An arginine stood in the middle of the binding site on Ribonuclease P protein component 4 from a Candidatus Woesearchaeota archaeon. It belonged to a largely helical surface that mixed charged side chains with small hydrophobic patches, and the design facing it was a 93-residue minibinder. All structures and binding effects described here were inferred by computation, not observed in experiments.

Target sequence: MAKRHMIIKKNAENKVIALDRINVLFNEAKSVFSSNRTLADRYVSLARKISMKYKVKIPSCFKRSFCKHCYSYLVPSVNSRVRVREKMIVIYCDNCKRFSRFRYKE

Starting binder sequence: SLEERFMRGLKRILRDILRDIENGDEEGVRRDKRRLRAFVKKMKRELSAEQAKDLLHRFERMLMDGFDKLGKKADEFDDLFEKAFDELYEEIQ

That arginine, the target's Arg21, lay between the binder's third and fourth helices. Helix 3 ran from the target's Asp20 and Val24 toward Arg42, while helix 4 ran from Leu46 past Tyr54 to Ile17. Below, mutated residues belong to the binder and their partners to the target, unless stated otherwise. The starting design was the first running best.

## Mutant 1: Glu60Thr + Asp68Ile

Glu60Thr + Asp68Ile was predicted to diminish binding greatly, and no reliable pose emerged. On helix 3, Glu60 had formed a salt bridge with Arg21, while Asp68 had paired with Arg42 and hydrogen-bonded to Asn36. Neither threonine nor isoleucine can supply that negative charge, though the cost could not be divided between them.

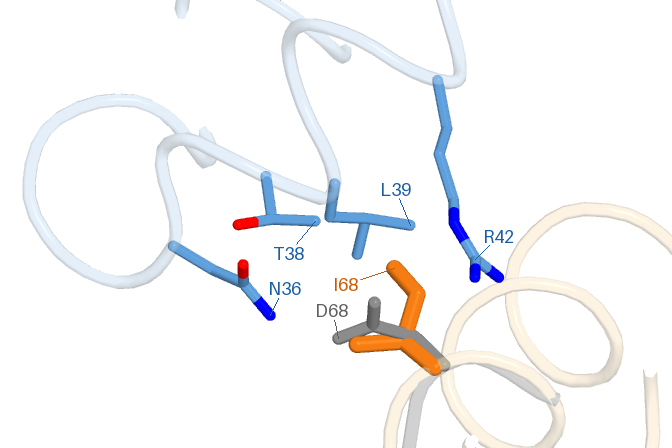
Asp68Ile laid onto the earlier pose near Asn36, Thr38, Leu39 and Arg42, with the old side chain gray, the new one orange and target residues blue. Only one of the repeated predictions is pictured each time, with dashes for its possible hydrogen bonds; some don't hold up in repeat predictions, and the text doesn't count them.

## Mutant 2: Glu90Gln

With Glu90Gln, predicted affinity fell sharply. Glu90, on helix 4, had rested against Asn14 and Tyr54, hydrogen-bonded to Tyr54 and made a backbone hydrogen bond with Lys10. Gln90 only grazed these residues, and the binder's Gln93 lost its contact with Glu13. Glutamine is nearly the same shape as glutamate, so the carboxylate, a stronger hydrogen-bond acceptor, probably held this end in place.

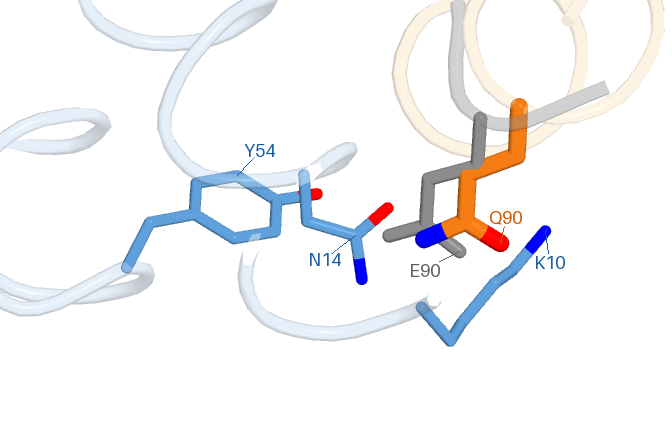
Glu90Gln with Lys10, Asn14 and Tyr54.

## Mutant 3: Asp68Tyr + Glu82Asp

Asp68Tyr + Glu82Asp was a far poorer predicted binder, with no dependable placement on the target. Tyrosine put a bulky neutral ring where Asp68 had met Arg42. On helix 4, Glu82 had lain against Leu46 and formed a salt bridge with Lys49; aspartate kept the charge but may have lacked the reach. Either mutation could have been responsible.

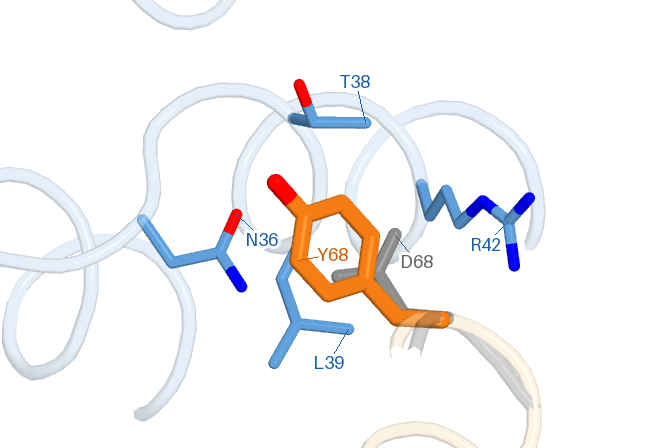
Asp68Tyr laid onto the earlier pose, with Asn36, Thr38, Leu39 and Arg42.

## Mutant 4: His57Asn + Glu82Phe

Predicted affinity dropped steeply for His57Asn + Glu82Phe, and the pose became uncertain. His57, on helix 3, had hydrogen-bonded to Asp20 and nestled against Asp20, Arg21 and Val24. Asparagine can donate a hydrogen bond but offers less surface than a ring. Phenylalanine might suit Leu46, yet cannot pair with Lys49 as Glu82 had. The two effects were not separated.

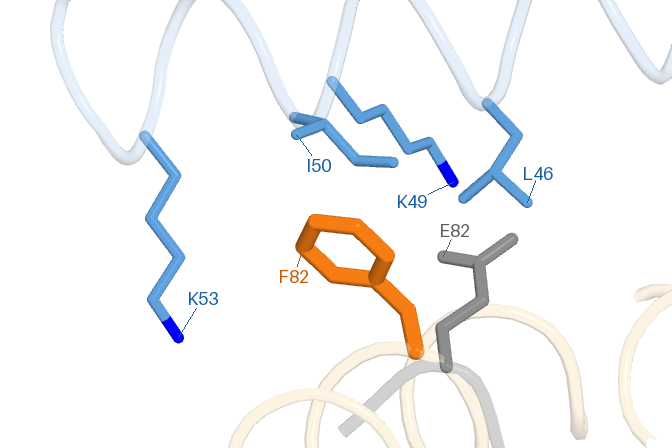
Glu82Phe with Leu46, Lys49, Ile50 and Lys53.

## Mutant 5: His57Asp

His57Asp alone was predicted to diminish binding severely, leaving no trustworthy pose. It replaced a hydrogen-bonding partner of Asp20 with a like charge and removed the ring that had covered Val24. Repulsion and lost packing probably both contributed.

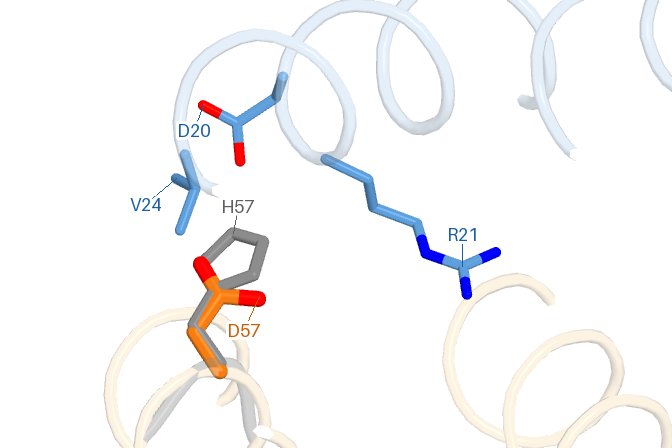
His57Asp laid onto the earlier pose, with Asp20, Arg21 and Val24.

## Mutant 6: Asp86Ile + Tyr89Leu

Asp86Ile + Tyr89Leu made a much poorer predicted binder that could not be placed with confidence. Both positions lie on helix 4, where Asp86 had bridged Arg21 and the target's Lys53, and Tyr89 had lain against Ile17 and Arg21. The mutant took both a countercharge and an aromatic face away from Arg21, and either loss may have mattered.

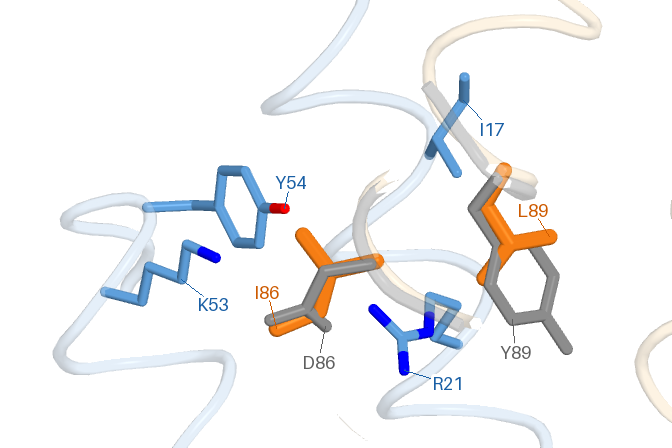
Asp86Ile + Tyr89Leu laid onto the earlier pose, with the target's Ile17, Arg21, Lys53 and Tyr54.

## Mutant 7: Asp68Tyr + Glu82Gln

For Asp68Tyr + Glu82Gln, predicted affinity fell a long way, and no credible pose was found. Glutamine preserved the length of Glu82 but not the charge that had paired with Lys49, while tyrosine again removed the acid beside Arg42. Since Asp68Tyr was also present in mutant 3, neither result showed how much position 82 mattered by itself.

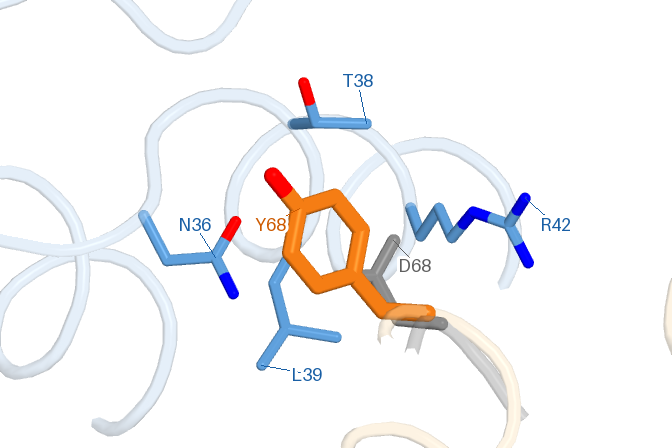
Asp68Tyr with Asn36, Thr38, Leu39 and Arg42.

## Mutant 8: Tyr89Asp

Tyr89Asp was predicted to diminish binding drastically, and the model gave no reliable pose. An acid near Arg21 might look favorable, but Tyr89 had been packing against that arginine and Ile17. A short, charged side chain probably could not cover this surface, and would be costly to bury against isoleucine.

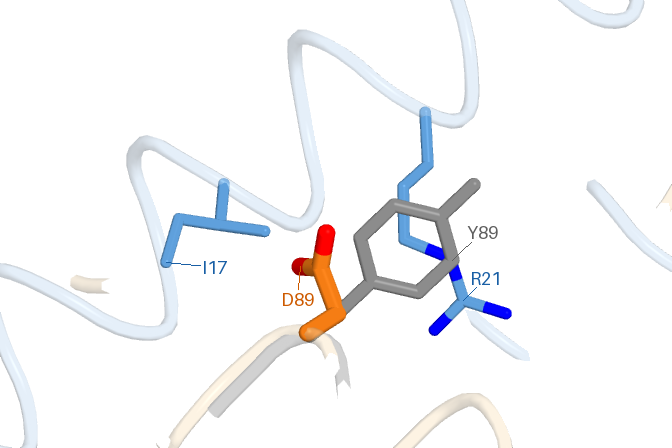
Tyr89Asp laid onto the earlier pose, with Ile17 and Arg21.

## Mutant 9: Met64Gln + Phe67Leu

Met64Gln + Phe67Leu was a far poorer predicted binder and settled in a different pose. On helix 3, Met64 had fitted among Arg42, Tyr43 and Leu46, while Phe67 had no consistent target contact. Gln64 instead met Val90 and Phe99 and hydrogen-bonded to Arg101, and Leu67 brushed Arg85. A polar amide may have suited the original hydrophobic patch badly, although Phe67Leu could also have disturbed the binder's own packing.

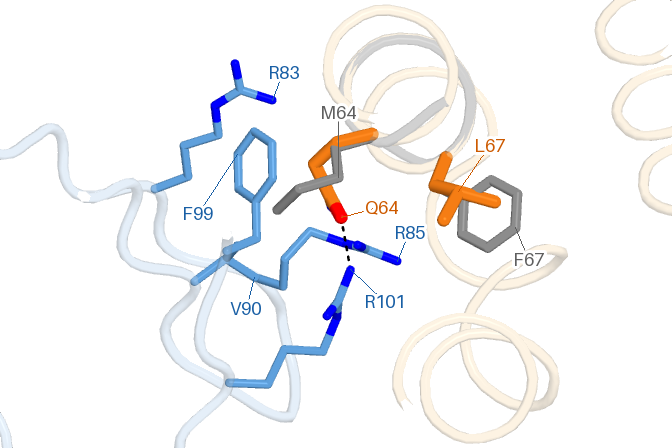
Met64Gln + Phe67Leu, with the old binder laid onto the new pose near Arg83, Arg85, Val90, Phe99 and Arg101.

## Mutant 10: Arg61His

Arg61His caused a large fall in predicted affinity and changed the pose. Arg61, on helix 3, had stretched across Val24 to a salt bridge with Glu28, whereas His61 ended up against Phe99. Histidine is shorter and mostly neutral, so it probably could not maintain the link to Glu28.

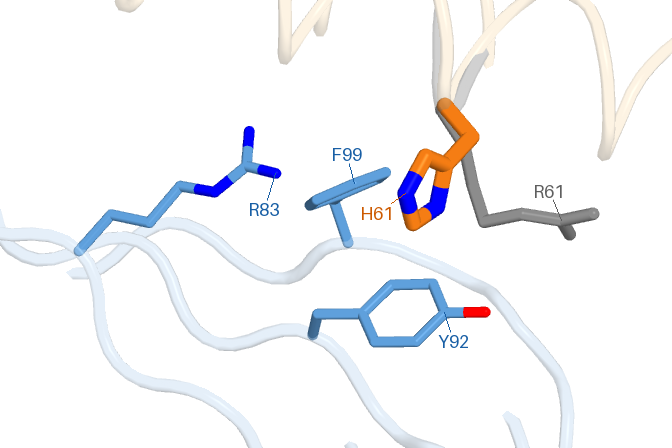
Arg61His, with the old binder laid onto the new pose near Arg83, Tyr92 and Phe99.

## Mutant 11: Asp68His

Asp68His was predicted to boost binding and became the running best. The salt bridge with Arg42 was gone, but His68 hydrogen-bonded to Asn36, Thr38 and Arg42 and packed against Thr38, Leu39 and Arg42. A compact ring able to donate and accept hydrogen bonds apparently fitted this polar edge better than a small acid. Lost charge at position 68 was therefore unlikely to explain the isoleucine and tyrosine mutants by itself; their shapes or accompanying mutations may have counted for more.

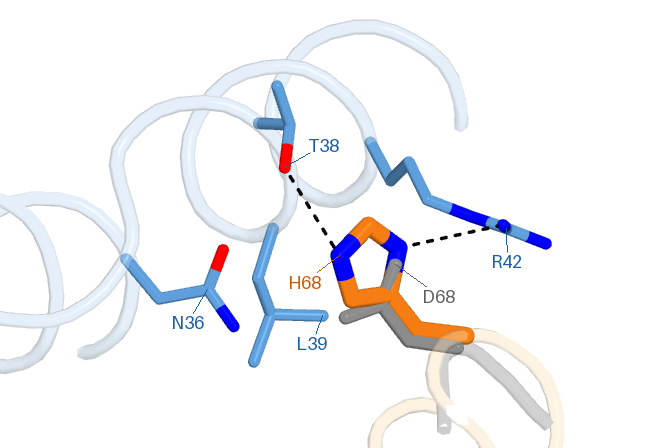
Asp68His with Asn36, Thr38, Leu39 and Arg42.

## Mutant 12: Phe85Met + Tyr89Phe

Adding Phe85Met + Tyr89Phe raised predicted affinity, and both mutations joined Asp68His in the running best. Met85, on helix 4, only skimmed Arg21, as Phe85 had, and Phe89 kept the packing on Ile17 and Arg21. These unchanged contacts did not explain the gain, and neither mutation could be credited alone. The tyrosine hydroxyl, at least, appeared dispensable.

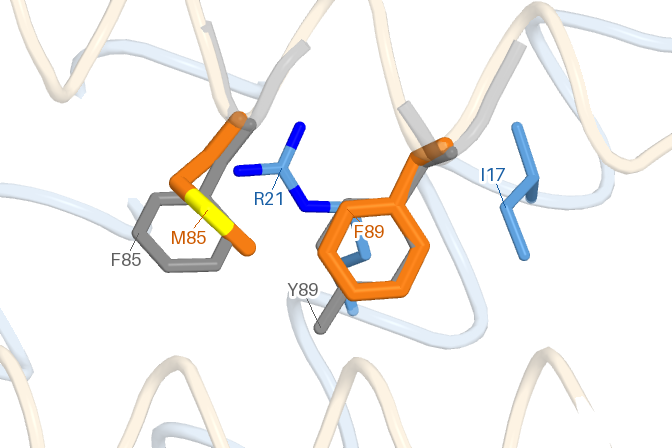
Tyr89Phe + Phe85Met with Ile17 and Arg21.

## Mutant 13: Phe67Glu

Phe67Glu was a poorer predicted binder than the running best. Phe67 had made only glancing contact with Arg42, and Glu67 found no steady partner. The binder's Met64 gained a backbone hydrogen bond with Arg42, but its His68 lost contact with Thr38 and Leu39. The phenylalanine may have helped indirectly, by keeping this part of helix 3 in position.

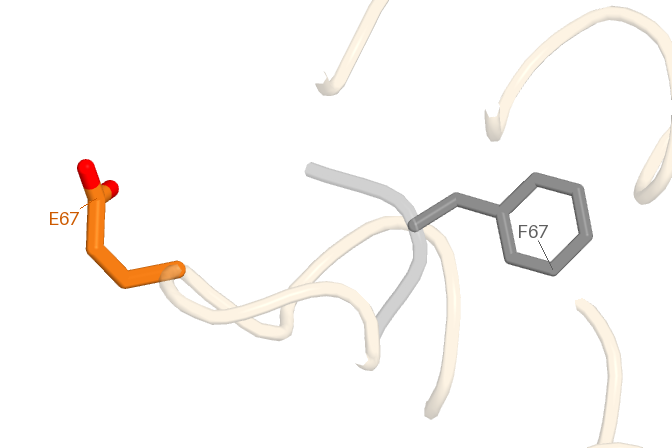
Phe67Glu, with the old binder laid onto the new pose and no target residue near enough to draw.

## Mutant 14: Phe89Gln

Predicted affinity plunged with Phe89Gln, which had no dependable pose. Glutamine is longer than the aspartate tried earlier and uncharged, yet it too lacks the flat hydrophobic face that had covered Ile17 and Arg21. Together, the variants at position 89 suggested a preference for an aromatic ring.

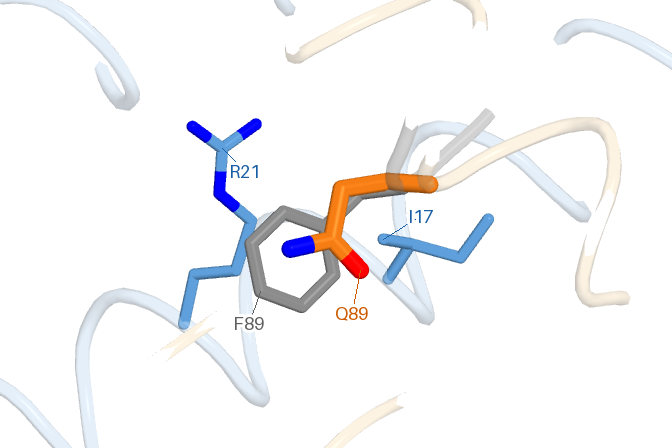
Phe89Gln with Ile17 and Arg21.

## Mutant 15: His57Glu + Asp65Asn

His57Glu + Asp65Asn was predicted to diminish binding. Glu57 gave up the histidine's hydrogen bond and packing and brought a negative charge close to Asp20. Asn65, on helix 3, stayed marginal, grazing Tyr43 as well as Leu39. Elsewhere on the binder, Arg61 gained contact with Val24 and Lys53 lost contact with Ile17. In light of His57Asp, position 57 was the likelier cause, though this pair did not isolate it.

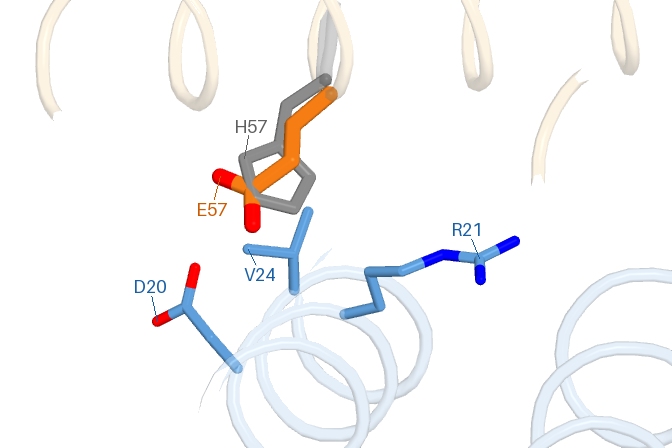
His57Glu with Asp20, Arg21 and Val24.

## Mutant 16: Asp86Phe

With Asp86Phe, predicted affinity fell. Phe86 packed against the target's Arg21, Ile50, Lys53 and Tyr54, but the salt bridges with Arg21 and Lys53 disappeared. The binder's Glu82 gained packing on Lys49, while its Lys53 left Ile17 and its Glu90 lost the backbone hydrogen bond with Lys10. Added hydrophobic contact apparently did not repay the loss of an acid between basic residues, which also fitted the mutant containing Asp86Ile.

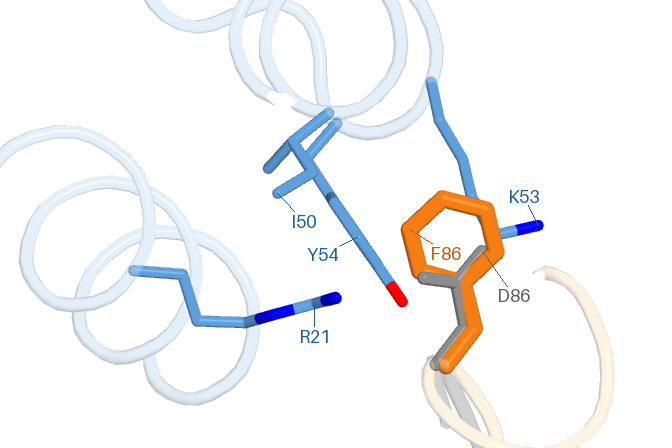
Asp86Phe with the target's Arg21, Ile50, Lys53 and Tyr54.

## The final design

The best design overall was mutant 12, carrying Asp68His + Phe85Met + Tyr89Phe. It was a far better predicted binder than the starting design, and its interface was modelled with confidence.

Final binder sequence: SLEERFMRGLKRILRDILRDIENGDEEGVRRDKRRLRAFVKKMKRELSAEQAKDLLHRFERMLMDGFHKLGKKADEFDDLFEKAMDELFEEIQ

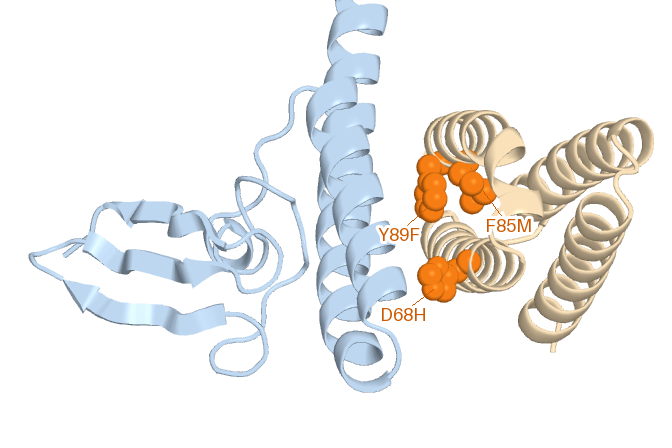
The whole final complex, with the target pale blue, the binder pale orange and the side chains that differ from the start as orange spheres.

## What the target wants

On helix 4, the predictions favored an aromatic ring at binder position 89 over the target's Ile17 and Arg21, aspartate at 86 between its Arg21 and Lys53, and glutamate at 90 beside its Tyr54. On helix 3, they favored histidine at 57 against Asp20, arginine at 61 reaching Glu28, and histidine at 68 among Asn36, Thr38 and Arg42, with phenylalanine at 67 as likely support. The binder's Glu60, Met64 and Glu82 also sat in the interface, and Met85 at its fringe, but these positions changed only in pairs, so their individual needs remained uncertain.

The predictions argued against an acid at binder position 57 or 67, a small or nonaromatic polar residue at 89, a shorter side chain at 61, and loss of the charge at 86 or 90. Overall, they favored keeping most of the charge pairs while fitting rings against the target's arginines and their neighbors.